A binder to this site on the Chloroflexota UPF0235 protein AMJ37_00780 faced a mixed chemical surface. Helices, loops and strands placed hydrophobic side chains next to charged ones and exposed backbone, so covering the former meant accommodating polar groups that would otherwise bond to water.

Target sequence: MIERHANITVQVQPNARHSQALGFEDGILHVKIAAPPVKGKANRELVKFLSQLLGVSKGSITIERGLTGRRKVIAIAGLDRDQIIECIKRLGA

Starting nanobody (VHH) sequence: QVQLVESGGGVVQPGRSLRLSCAASGFTSSNLWMGWYRQAPGKQRELVASILLINGHANYADSVKGRFTISRDNSKNTMYLQMNSLKPEDTAVYYCATNEVDVSRGRVKQHWGQGTQVTVSS

Folding the sequences together gives this model.
Amino acid sequence: MIERHANITVQVQPNARHSQALGFEDGILHVKIAAPPVKGKANRELVKFLSQLLGVSKGSITIERGLTGRRKVIAIAGLDRDQIIECIKRLGA
Amino acid sequence: QVQLVESGGGVVQPGRSLRLSCAASGFTSSNLWMGWYRQAPGKQRELVASILLINGHANYADSVKGRFTISRDNSKNTMYLQMNSLKPEDTAVYYCATNEVDVSRGRVKQHWGQGTQVTVSS
């Protein structure tokens, strides 16, 4: 059985009214997050949002770099990068 | 609109198997995955298994890996959860679920069915 895993770079816009995936630009996933960038709130909402979007558990999602920055490296267990990209492409025009 | 109807729950002894079914309809390109959540008494709902609608790739919670198998019959719009080697801790209400992305608002919604009870006890 092959275990899938992906690292993706995510650009976060915090303080949004609603959490939203904006799409990929230059290999970076852009998202709006409905939480302030304080005390880990934006990070927790990001993980929740990605879990709901991709259908993986919150435990499958780890912020590996950029805990305090807007640009983050996210590890996702259970999906490879191409699968994540394809899911996001089905959202956008 | 998405409609999800679960069936196949019941009472079984530890070590036995059960197969849950979810009849699903009303999906669009805004629905990215289907899956199963469960909620044990006093616990939060947890994702058990999911399947991507675009390519059929399945994901599982660690607690069920190797025991549960999710599958989909595209010709019948039906999703299944084969649950083998059942344990008392698998006792829960199981919900068929999907997401829906609201493209105009950029939000993600989740849809659930009514739930089906699975009880594993001697």

Every structure and every gain, loss or lack of change described here was computed, not measured. Residues are numbered sequentially along each chain, not by an antibody scheme. Each mutant was built on and compared with the template, the best design up to that point.

## Mutant 1: V103L

V103, in the binder's CDR3, only grazed target L91. Replacing it with leucine was predicted to be helpful, and the mutant became the template. L103 packed against L91, probably because one more carbon gave it the reach to meet this hydrophobic partner.

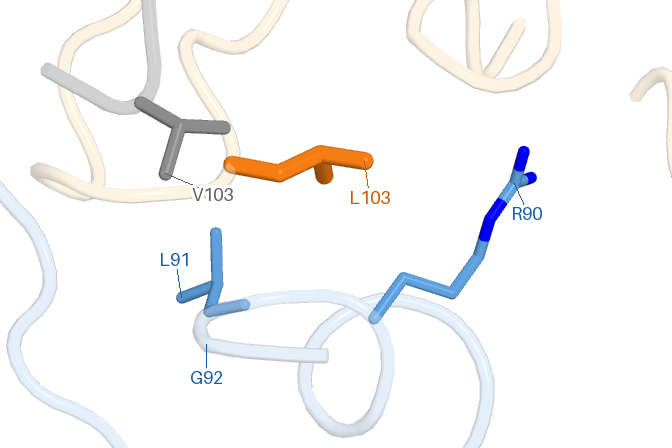
V103L beside target R90, L91 and G92, with the old side chain in gray, the new one in orange and target residues in blue. Throughout, dashed lines are the polar contacts of just the one model drawn; the discussion ignores those that don't recur across predictions.

## Mutant 2: S29W/L103F/G106T

Three binder residues were enlarged: S29 in CDR1, whose backbone hydrogen-bonded to target R90; L103, which lay against target L91; and G106 in CDR3, which bonded backbone to backbone with target A21. The combination was predicted to be very harmful. No reliable binding arrangement emerged, so crowding was plausible but no single edit could be blamed.

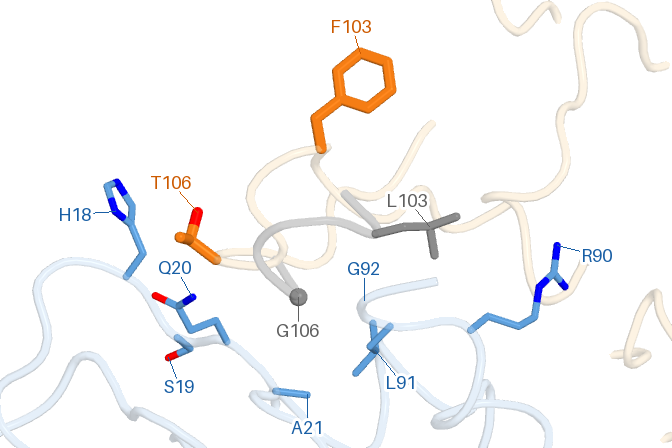
G106T and L103F, superimposed on the template's pose, near target Q20, A21, R90 and L91.

## Mutant 3: S29Y

Binder S29, with its backbone bond to target R90, was changed alone to tyrosine. The edit was predicted to be harmless but brought no gain, so the template stayed. Y29 found no lasting partner, and binder L32, L47 and S50 lost some packing. The bond at position 29 appeared dispensable.

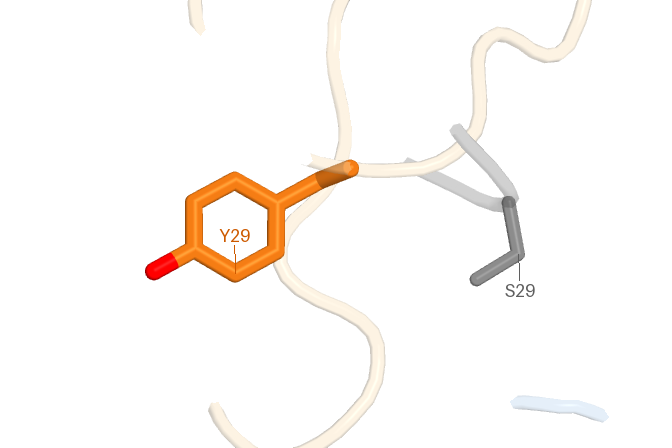
S29Y, with the old binder superimposed on the new pose and no target residue near enough to draw.

## Mutant 4: G106N

Asparagine replaced the CDR3 glycine that paired with the backbone of target A21. The predicted effect was harmful, and glycine was kept. N106 lost that bond and merely brushed target Q20, A21 and L91, although binder H57 gained a hydrogen bond to target R4. Glycine, flexible and without a side chain, probably let the two backbones approach closely.

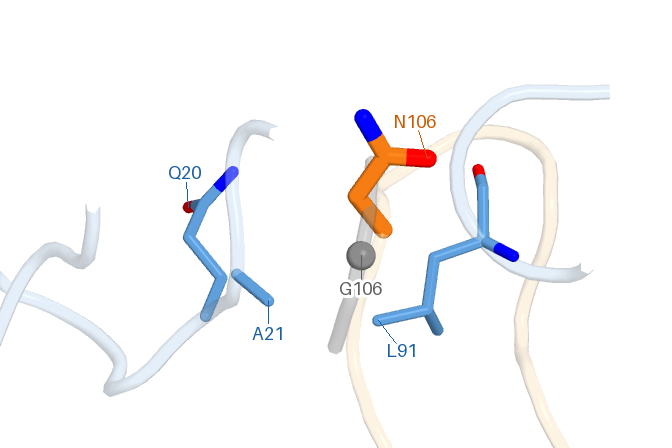
G106N with target Q20, A21 and L91.

## Mutant 5: R107Q

R107 in CDR3 rested against target H18. Glutamine here was predicted to be helpful and entered the template. Q107 rested on the same histidine, so the contacts did not explain the gain. Shedding a long, positively charged side chain may have lowered the cost of settling against this loop.

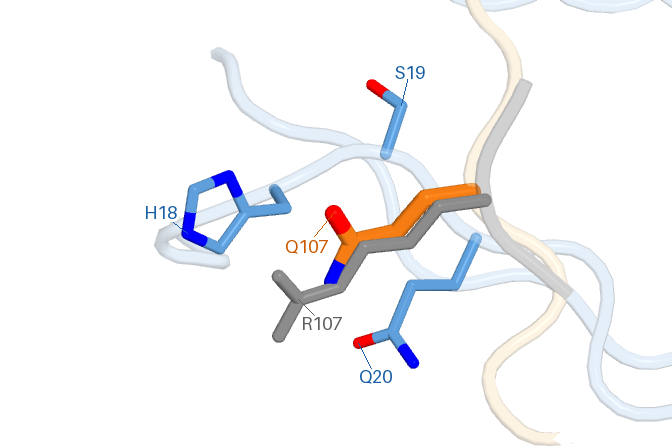
R107Q with target H18, S19 and Q20.

## Mutant 6: S50R

S50 in CDR2 sat against target G55 and hydrogen-bonded to its backbone. The change to arginine was predicted to be severely harmful. R50 still touched G55 but bonded to the backbone of target S51 instead, and the binder shifted: its L52 and I54 gained packing while its W33 and L47 lost some. The space beside G55 seemed too tight for arginine.

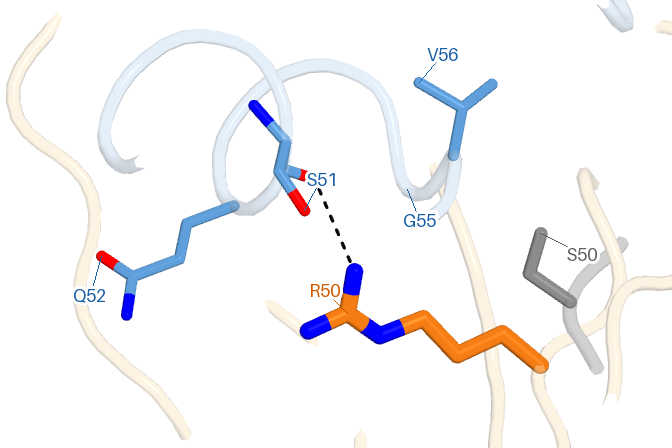
S50R among target S51, Q52, G55 and V56.

## Mutant 7: Q110I

Q110 in CDR3, which both packed against and hydrogen-bonded to target Q52, became isoleucine. Predicted to be helpful, this edit was carried forward. I110 kept the packing without the bond. An exposed hydrogen bond competes with water and often earns little, so a nonpolar surface against the glutamine's methylene groups may have been worth more.

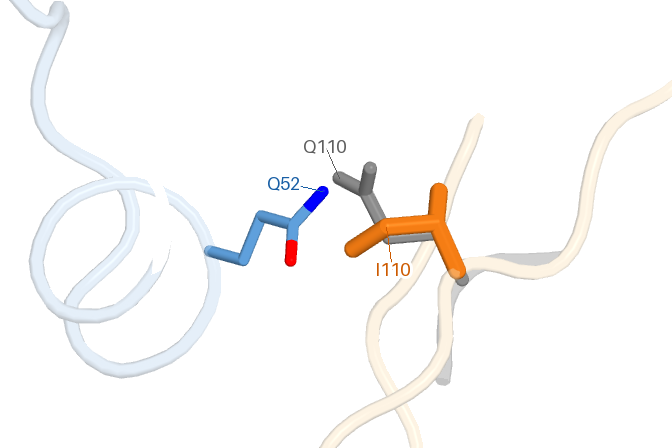
Q110I beside target Q52.

## Mutant 8: R105T

Threonine replaced R105 in CDR3, whose backbone hydrogen-bonded to target Q20. The swap was predicted to be harmless, and the template was unchanged. T105 made the same bond, which apparently did not need the arginine side chain.

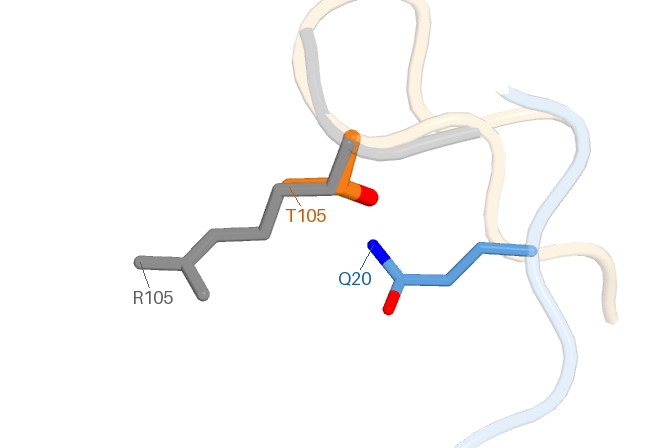
R105T beside target Q20.

## Mutant 9: Q107E

Binder Q107, lying on target H18, was exchanged for its acidic counterpart. The prediction was of a harmless change, and glutamine stayed. E107 touched both H18 and target Q20. Since neutral and negative residues fared alike, the earlier gain here more likely came from removing arginine than from anything particular to glutamine.

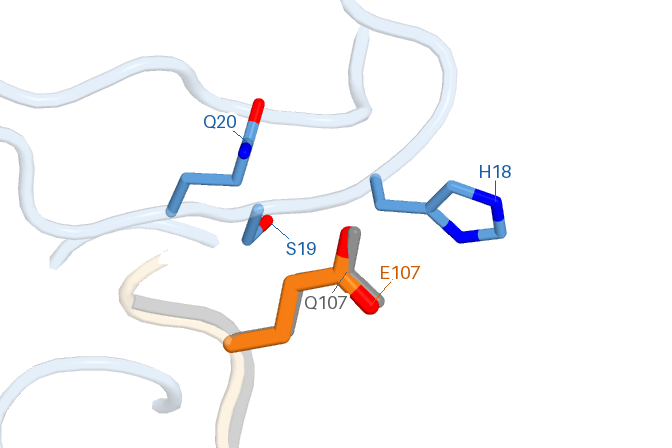
Q107E with target H18, S19 and Q20.

## Mutant 10: N31S/L103V/Q107I

N31 in CDR1 only skimmed target R90, while binder L103 and Q107 packed against target L91 and H18, respectively. Editing all three was predicted to be harmful. S31 remained marginal, V103 largely withdrew from L91, and I107 covered target H18 and Q20; binder L32 also gained contact with target L53. The return to valine was the likeliest cause, given mutant 1, though it was not isolated here.

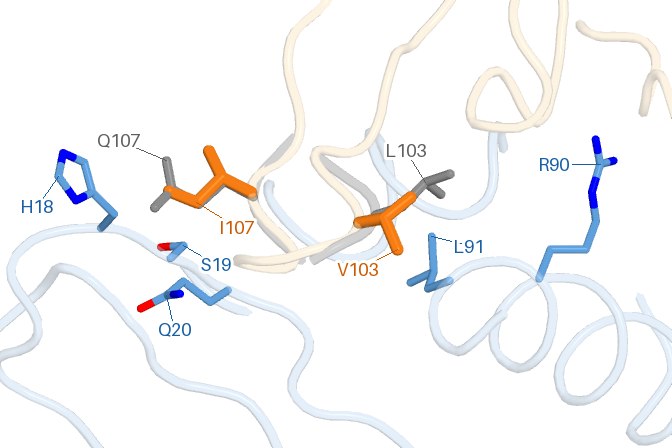
Q107I and L103V with target H18, Q20, R90 and L91.

## Mutant 11: S50L

Leucine took the place of binder S50, the hydrogen-bond partner of the target G55 backbone. This was predicted to be very harmful. L50 touched G55 but could not bond to it. Some contacts formed with target Q83 and C87, but binder W33 and L47 lost packing and binder H57 lost its bond to target G78. Together with S50R, this suggested a need for a small polar residue, although size and bonding were not tested separately.

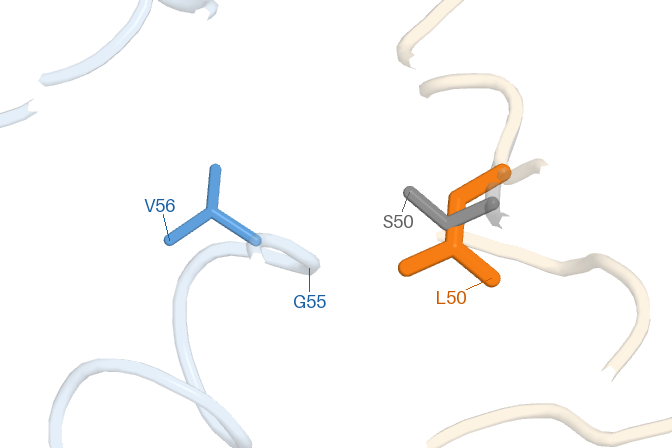
S50L with target G55 and V56.

## Mutant 12: N59D

N59 in CDR2 lay against target V56 and G78. Aspartate has nearly the same shape, yet it was predicted to be strongly harmful. D59 kept V56 and lost G78, while binder H57 picked up target L79. Charge was the probable cause: a carboxylate is costly to remove from water and, unlike an amide, cannot donate a hydrogen bond to a backbone carbonyl.

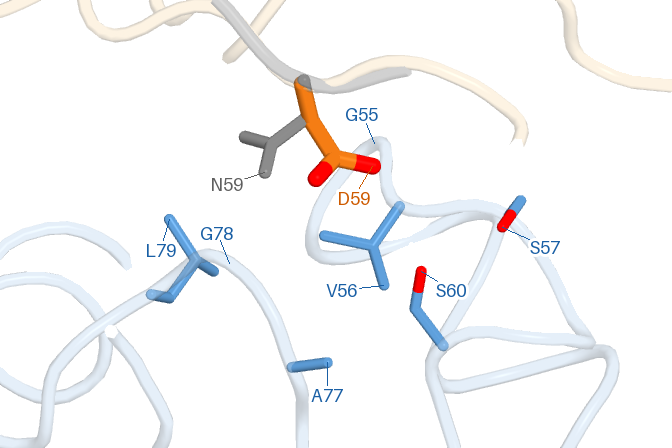
N59D among target V56, S57, A77, G78 and L79.

## Mutant 13: W33L/G106L/I110N

W33 in CDR1 spanned target Q52, L54 and G55 and bonded to the backbone of Q52. Binder G106 paired with target A21, and binder I110 leaned on Q52. Replacing the three together was predicted to be severely harmful. The binder could no longer be placed with confidence, leaving no new contacts to interpret. Each edit threatened an existing interaction, and their shares of the damage remained unknown.

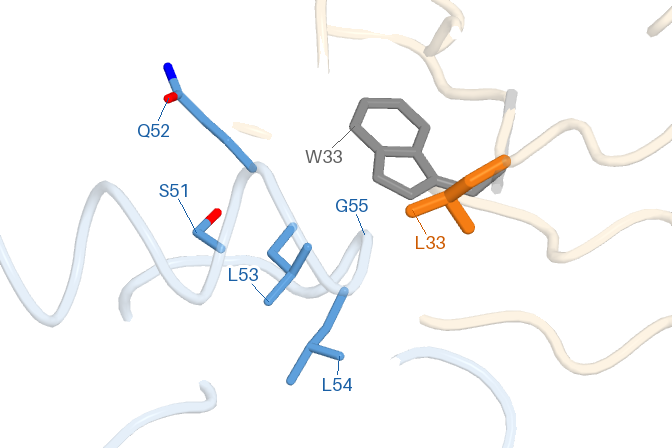
W33L, superimposed on the template's pose, with target S51 through G55.

## Mutant 14: I54S/L103V/I110Q

I54 in CDR2, which packed against target E86, became serine, while binder L103 and I110, on target L91 and Q52, reverted to their starting residues. The set was predicted to be harmful. S54 and V103 scarcely reached their partners, Q110 still met Q52, and binder L32 gained contact with target C87. Undoing two helpful edits could account for the loss, so the effect of I54S stayed unresolved.

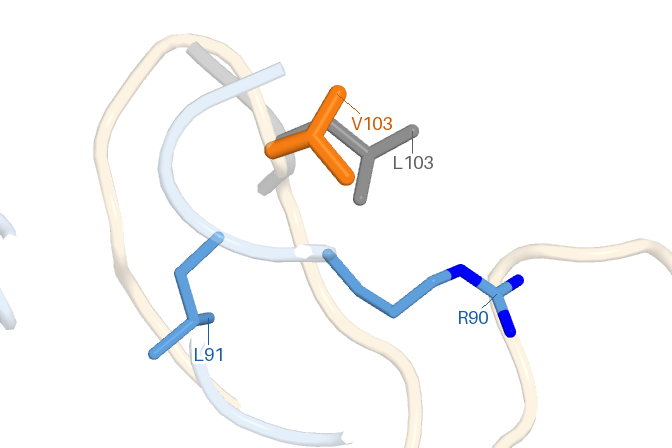
L103V with target R90 and L91.

## Mutant 15: R105K

Binder R105, bonded through its backbone to target Q20, was changed to lysine. The edit was harmless by prediction and was not adopted. K105 preserved the bond, as threonine had, again suggesting that the main chain did the work here.

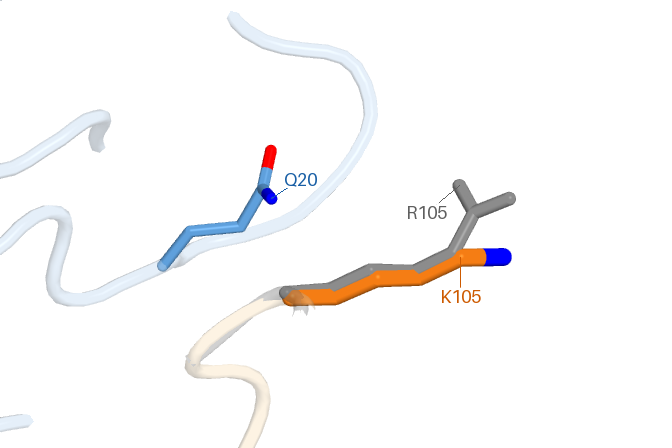
R105K beside target Q20.

## Mutant 16: N55D/R105T/Q107I

N55 in CDR2 hardly reached target Q83, binder R105 held its backbone bond to target Q20, and binder Q107 lay on target H18. Together the three edits were predicted to be helpful, and all passed into the template. D55 hydrogen-bonded to Q83, T105 kept the backbone bond, and I107 packed against both H18 and Q20. Binder L52 also met Q83, and binder N59 bonded to the backbone of target G78. As R105T alone had been neutral, the aspartate's bond or the isoleucine's broader packing probably contributed, but neither was tested alone.

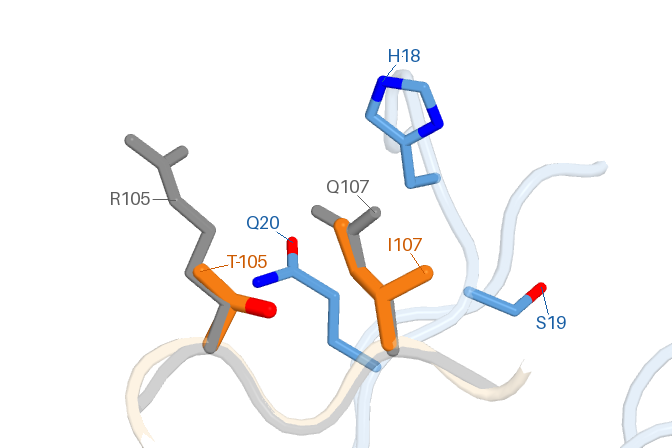
Q107I and R105T with target H18, S19 and Q20.

## Mutant 17: I54R

Binder I54 now packed against target E86 and R90. Arginine in its place was predicted to be harmless, with no advantage, and isoleucine remained. R54 formed a salt bridge with E86 but also came near the positive R90, so attraction and repulsion may have cancelled. Elsewhere, binder V101 gained target L53, while binder L52 and L103 lost their packing against target C87 and L91, respectively.

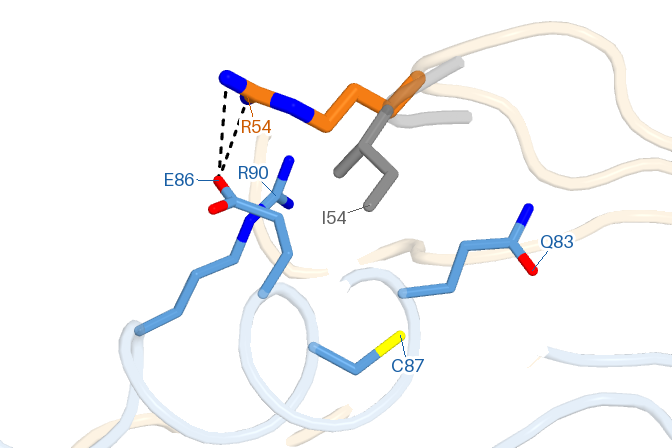
I54R with target Q83, E86, C87 and R90.

## Mutant 18: L52D

L52 in CDR2, nestled against target L79, Q83 and C87, became aspartate. This was predicted to be harmless, and the template stood. D52 held no stable contact, binder W33 and I54 lost some packing, and binder D55 lost its bond to Q83. The contacts did not explain this tolerance, which cautioned against treating every modelled interaction as essential.

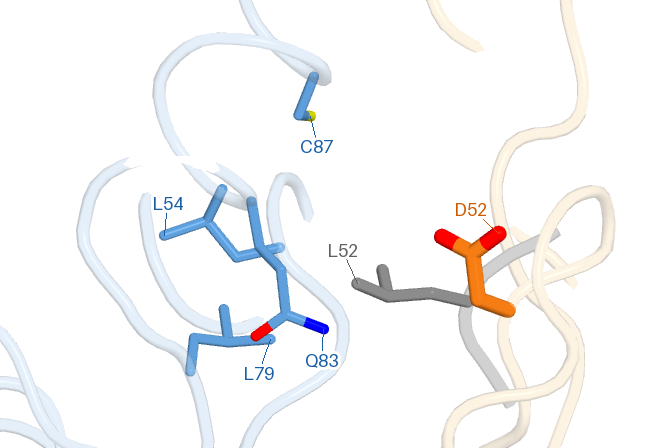
L52D with target L54, L79, Q83 and C87.

## What the target favored

The best design was mutant 16, which differed from the start by N55D/V103L/R105T/R107I/Q110I. It was predicted to be far better than the start, with a confidently modelled interface.

Final sequence: QVQLVESGGGVVQPGRSLRLSCAASGFTSSNLWMGWYRQAPGKQRELVASILLIDGHANYADSVKGRFTISRDNSKNTMYLQMNSLKPEDTAVYYCATNEVDLSTGIVKIHWGQGTQVTVSS

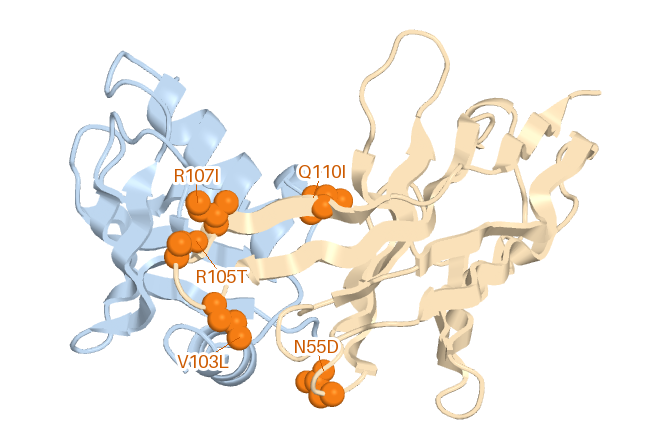
The final complex, with the target in pale blue, the binder in pale orange and side chains that differ from the start as orange spheres.

The predictions favored, above all, a close fit to the target's exposed backbone. On the binder, this meant a small polar serine at 50 against target G55, a neutral amide at 59 beside target V56 and G78, and glycine at 106 opposite target A21. Binder W33 and N99 also bonded to backbone, around target Q52, though neither was edited alone.

Around these polar contacts, the predictions favored aliphatic side chains: leucine at binder position 103 to reach target L91, and isoleucine at 110 on target Q52. Position 107 did better without arginine, accepting glutamine, glutamate or, alongside other edits, isoleucine. Aspartate at 55 belonged to the best combination without being shown necessary, and binder positions 29, 52, 54 and 105 tolerated the single edits tried. The changes to avoid were bulk at 50, negative charge at 59, a side chain at 106 and a shortening to valine at 103.